# Editing a minibinder against the tail terminator

The target is the tail terminator protein.

Target sequence: MARPRLELQKILKDIVPNVYFQPPNNLQMAYPCIIYARDNMDVSYADNGPYRHAIRYEVTVIDQNPDSALVDQVALLPLASHNRFFTADNLNHDVFTLYF

Starting binder: SELTLEDLQEEYKRIMNNFYSNMKLLMQDKKKGKVKGDKPHNWAYKKIQKKKKKSGSSGPMSDEDFEELLKEIIEDFMQDLMELMMVLFKLLSQ

All structures and outcomes are computed rather than measured, with each effect judged by comparing predicted interfaces.

## Round 1: L3W + D80E

Binder L3, in the N-terminal loop, rests on target L6 and K10, while D80 in the binder's third helix forms a salt bridge with target R38. The edited design ranks worse, so the starting design remains the running best. No reliable binding arrangement is predicted, leaving it unclear whether the bulky indole or the longer acid is responsible.

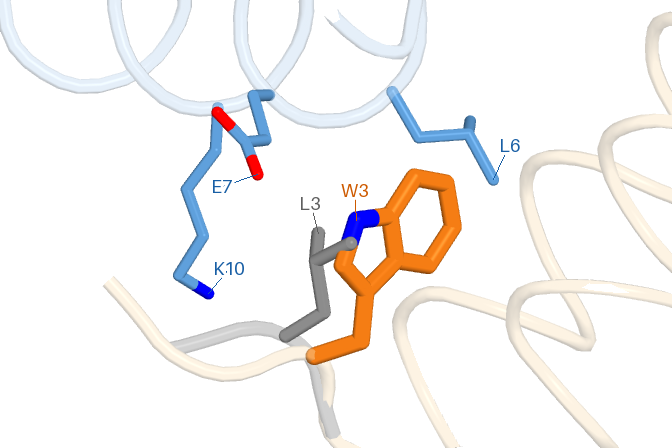
L3W laid onto the earlier pose near target L6, E7 and K10, with the old side chain gray, the new one orange and target residues blue. In every panel, a dashed line is a polar contact in that particular model; the text follows the consensus of the predictions, so the two can differ.

## Round 2: N22H + Q79F

N22, in the binder's first helix, has no lasting target contact, and Q79 in the third lies against target R38. Predicted affinity increases, and both edits are carried forward. H22 stacks against target P24, and F79 reaches target I55 as well as R38. Both rings plausibly bury more nonpolar surface than the amides did, though their contributions cannot be separated.

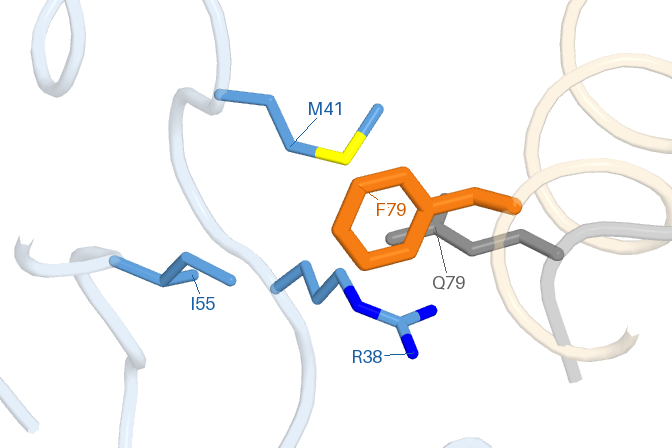
Q79F with target R38, M41 and I55.

## Round 3: S1D

S1, at the binder's N-terminus, only grazes target K10. Predicted affinity is essentially unchanged, and the edit is dropped. D1 stays just as peripheral, probably because a loose chain end cannot hold an acid against the lysine.

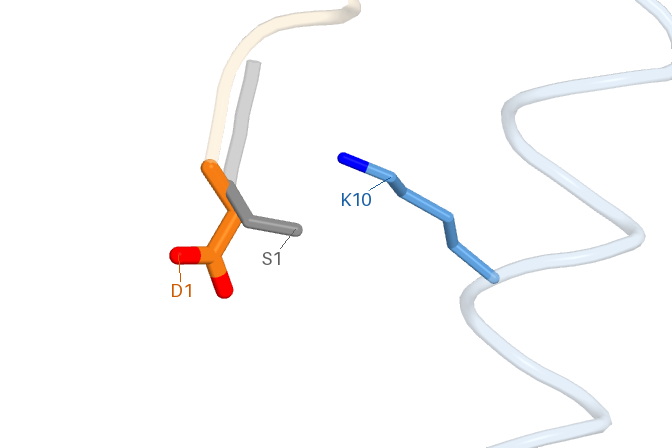
S1D with target K10.

## Round 4: E2D + D76L

Binder E2 hydrogen-bonds to target K10 through its backbone. D76, in the third helix, hydrogen-bonds to target Q22 and pairs with target R38. The variant is expected to be a weaker binder and is set aside. D2 keeps the backbone bond, but L76 merely brushes Q22, and binder F79 loses target I55. A hydrocarbon among polar partners is the likelier cause, although it is not tested alone.

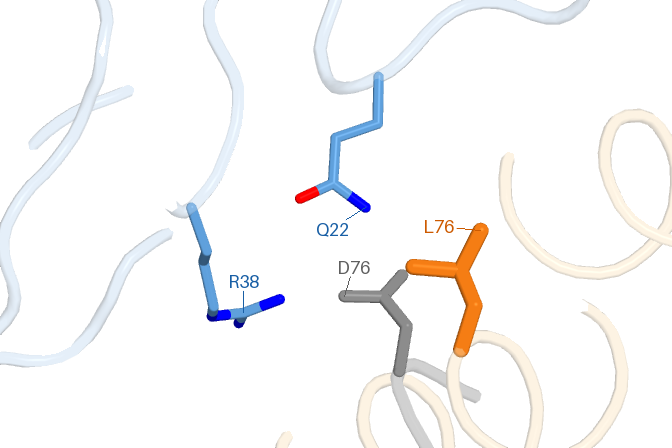
D76L with target Q22 and R38.

## Round 5: D76S

Binder D76, with its bonds to target Q22 and R38, now becomes serine. The result is a predicted gain, and S76 joins the running best. The hydroxyl keeps the Q22 hydrogen bond while the salt bridge disappears. The contacts alone do not explain the gain; perhaps a small, neutral polar group costs less to bury here.

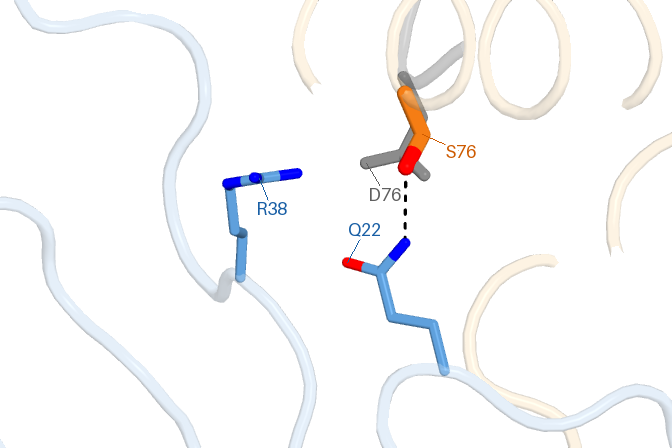
D76S with target Q22 and R38.

## Round 6: L3F + K39N + H41E + Y45N

Binder L3 touches target L6 and K10. In the loop after the binder's first helix, K39 has no stable partner, while H41 lies against target P23, N25 and M29 and bonds to the N25 backbone. Y45, in the second helix, skims target N25.

Together the edits are expected to help, and all are kept. F3 adds contact with target E7. N39 hydrogen-bonds to target P24 and N25 and rests on M29. E41 lies along target M29, I35 and I62 and hydrogen-bonds to H93, while N45 makes no persistent contact. The loop's new fit is an appealing explanation, but no single edit can take the credit.

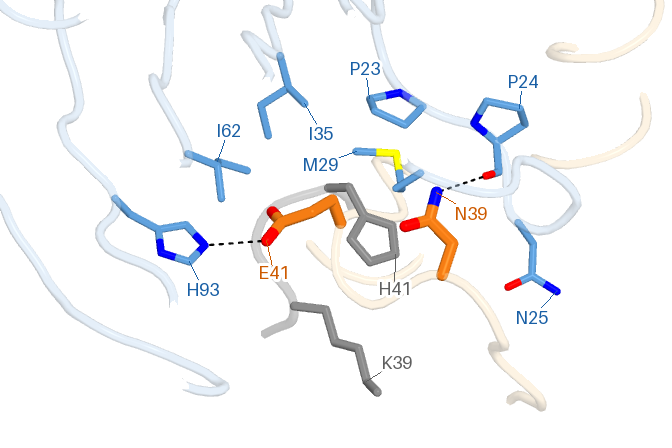
H41E and K39N with target P23, P24, N25, M29, I35, I62 and H93.

## Round 7: R14V

R14, in the binder's first helix, sits close to target R5, another positive charge. With valine there the design ranks better and becomes the running best. V14 itself holds no steady contact, but binder D80 gains a salt bridge with target R5, and S76 bonds to target R38. Removing the repulsion probably frees R5 to pair with the acid.

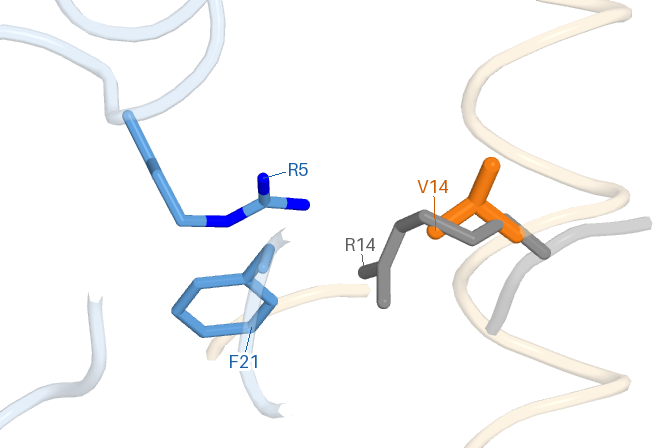
R14V with target R5 and F21.

## Round 8: E2L + E11D + G37A + P40D

Binder E2 makes its backbone bond to target K10, and E11 in the first helix pairs with target R5 and touches L6. In the binder's loop, G37 grazes target N25, and P40 grazes target Y31 and D89.

The design ranks about the same, so none of these edits is kept. D11 preserves the contacts of E11, L2 and A37 are marginal, and D40 sits near the like charge of target D89. Small gains and losses may cancel.

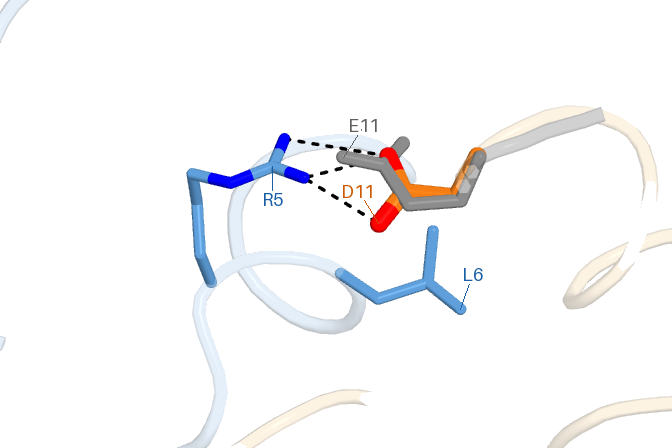
E11D with target R5 and L6.

## Round 9: F3L + E11G

Binder F3 covers target L6, E7 and K10, and E11 provides a salt bridge to target R5. Predicted affinity holds level, and the running best stands. L3 covers the same residues, while G11 gives up the salt bridge. That bridge appears dispensable, perhaps because binder D80 also serves R5.

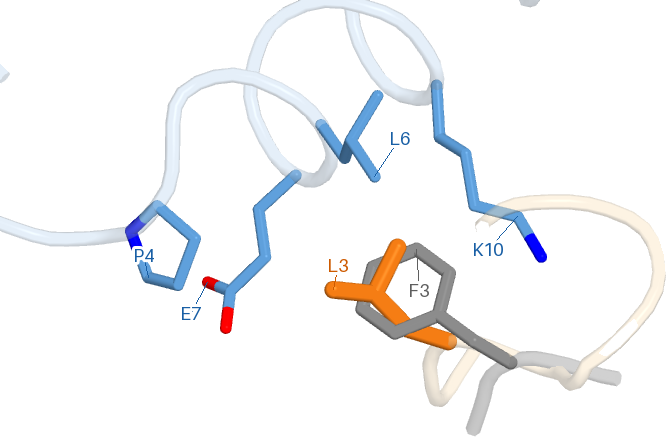
F3L with target P4, L6, E7 and K10.

## Round 10: L8F + N42R

L8, in the binder's first helix, hardly reaches target L6, while loop residue N42 bonds to and rests on target N25. There is no clear predicted change, and neither edit is retained. F8 finds no regular partner. R42 bonds to the target backbone at P24 and L27 and touches N25 and M29, but binder N39 loses its P24 bond and its packing. The arginine seems to replace its neighbor's contribution without adding to it.

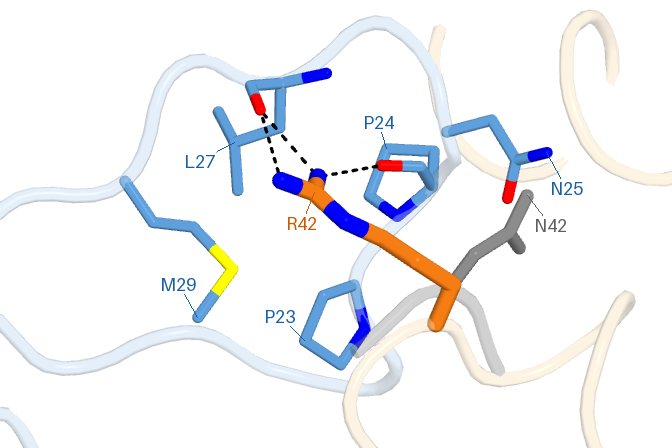
N42R with target P23, P24, N25, L27 and M29.

## Round 11: S76Y

Binder S76 now hydrogen-bonds to target R38. Replacing it with tyrosine is expected to hurt, so serine stays. Y76 leans on target M41 and loses the R38 bond. Together with the leucine and aspartate results, this suggests a site suited to a small, uncharged polar group.

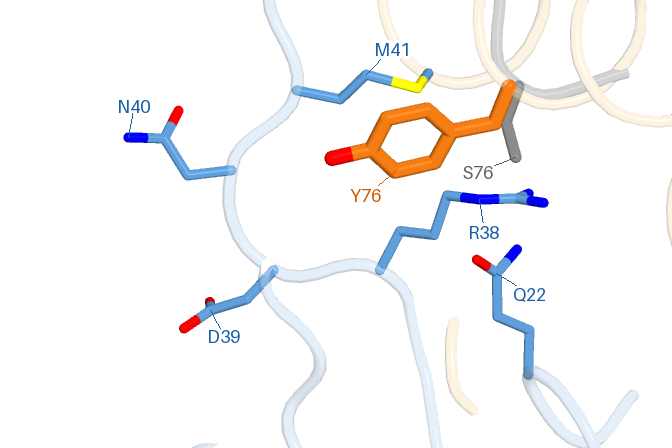
S76Y with target Q22, R38 and M41.

## Round 12: F3V

Binder F3, spanning target L6, E7 and K10, is shortened to valine. The ranking barely moves, and F3 is retained. V3 touches only L6, which suggests that modest hydrophobic cover of this leucine is enough.

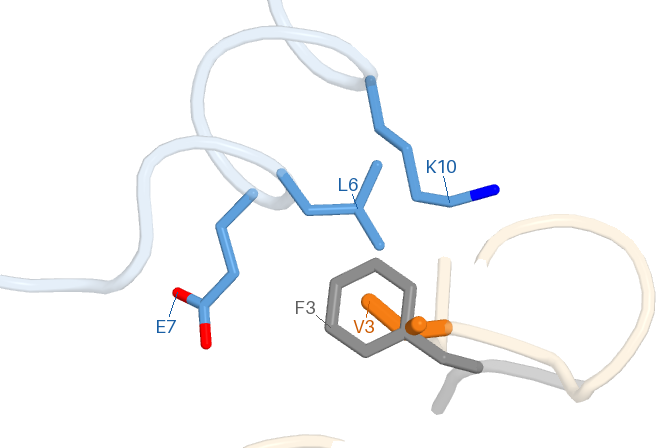
F3V with target L6, E7 and K10.

## Round 13: S21E + E41K + F79W + D80Y

Binder S21, in the first helix, touches target P24 and bonds to the N25 backbone. E41 contacts target M29, I35, I62 and H93. F79 lies on target R38, M41 and I55, and D80 pairs with target R5 and R38.

The predicted loss is large, and the variant is discarded. No dependable pose emerges, so new contacts cannot be read. Reversing the charge at 41, removing the acid at 80 and adding bulk could each contribute.

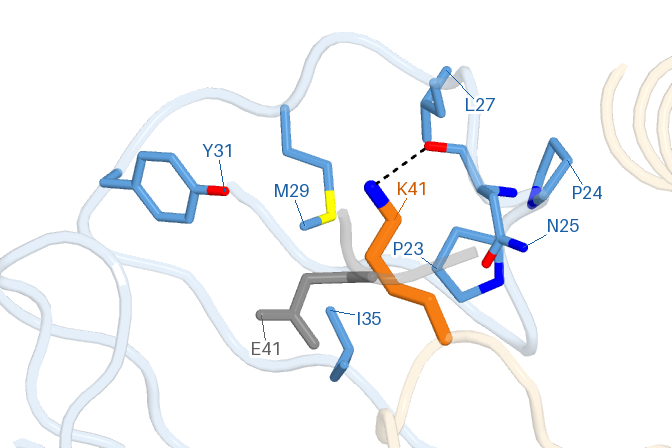
E41K with target P23, P24, N25, M29, Y31 and I35.

## Round 14: F3W + E41D

Binder F3 sits on target L6, E7 and K10, while E41 stretches across target M29, I35 and I62 to H93. This pair ranks far worse and is not kept. W3 still touches L6 and K10. D41 retains I35 and the H93 bond but loses M29 and I62, and binder N39 and N42 also lose contacts. The shorter acid probably fills the site poorly, though tryptophan may share the blame.

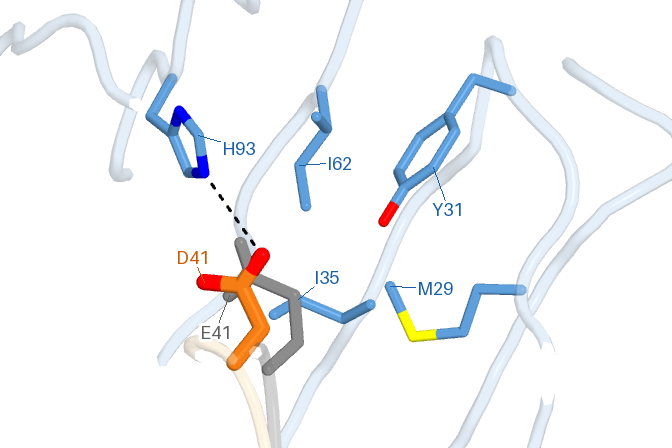
E41D with target M29, Y31, I35, I62 and H93.

## Round 15: F79I

Binder F79 rests against target R38, M41 and I55. With isoleucine, predicted affinity stays about the same, and the running best is unchanged. I79 touches only R38, so the ring's reach to M41 and I55 seems to add little.

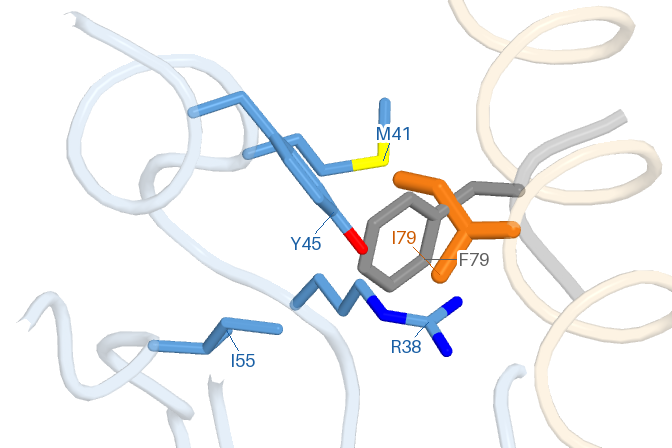
F79I with target R38, M41, Y45 and I55.

## Round 16: E41L + F79V

Binder E41 combines nonpolar contacts with its bond to target H93, and F79 covers target R38, M41 and I55. Predicted affinity decreases sharply, and both edits are dropped. The pose shifts: L41 only skims target N25, and the binder's first helix loses contacts with target P24, N25 and N26. V79 keeps R38, much as the tolerated isoleucine did, so losing the glutamate is the more probable cause.

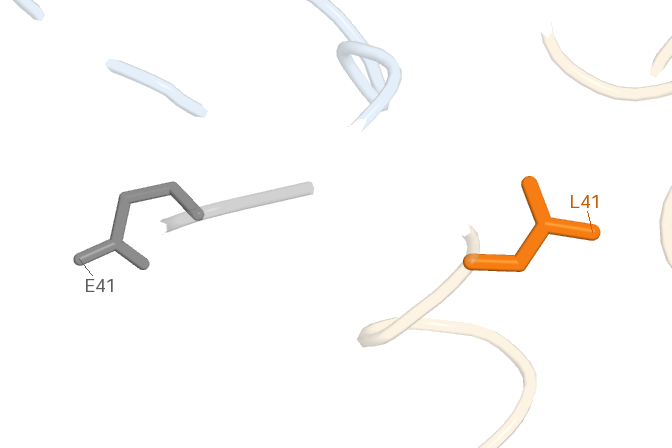
E41L, with the old binder laid onto the new pose and no target residue near enough to draw.

## What the predictions favor

The best design overall comes from round 7 and carries L3F + R14V + N22H + K39N + H41E + Y45N + D76S + Q79F. It ranks far better than the start, with a confidently predicted interface.

Final binder: SEFTLEDLQEEYKVIMNNFYSHMKLLMQDKKKGKVKGDNPENWANKKIQKKKKKSGSSGPMSDEDFEELLKEIIESFMFDLMELMMVLFKLLSQ

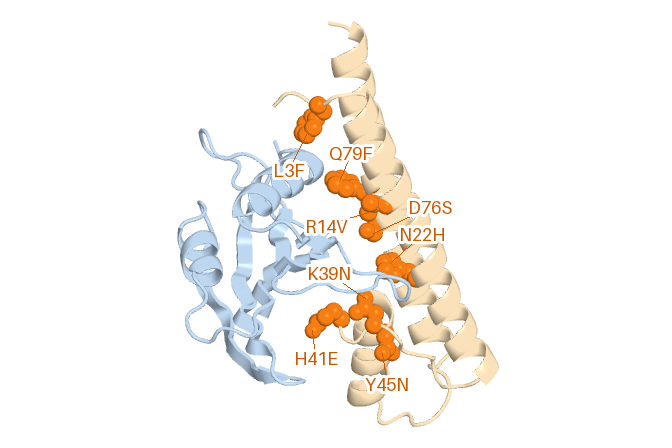
The whole final complex, with the target pale blue, the binder pale orange and side chains that differ from the start as orange spheres.

The predictions favor glutamate at binder position 41, long enough to lie along target M29, I35 and I62 and polar enough to bond to H93. Every variant replacing it ranks far worse, although each carries other edits too. Nearby, binder N17, N18, S21, H22, N39, N42 and W43 hold the target's F21–N26 stretch through hydrogen bonds and close packing, a job largely suited to neutral polar side chains.

Around target R5 and R38, the favored arrangement has acids at binder 80 and 83, a small hydroxyl at 76 and no positive charge at 14. Binder positions 3 and 79 suit hydrophobic residues but tolerate smaller ones than phenylalanine. The changes to avoid are bulk at 76, a like charge beside target R5 and, more tentatively, tryptophan at 3 or any replacement of E41.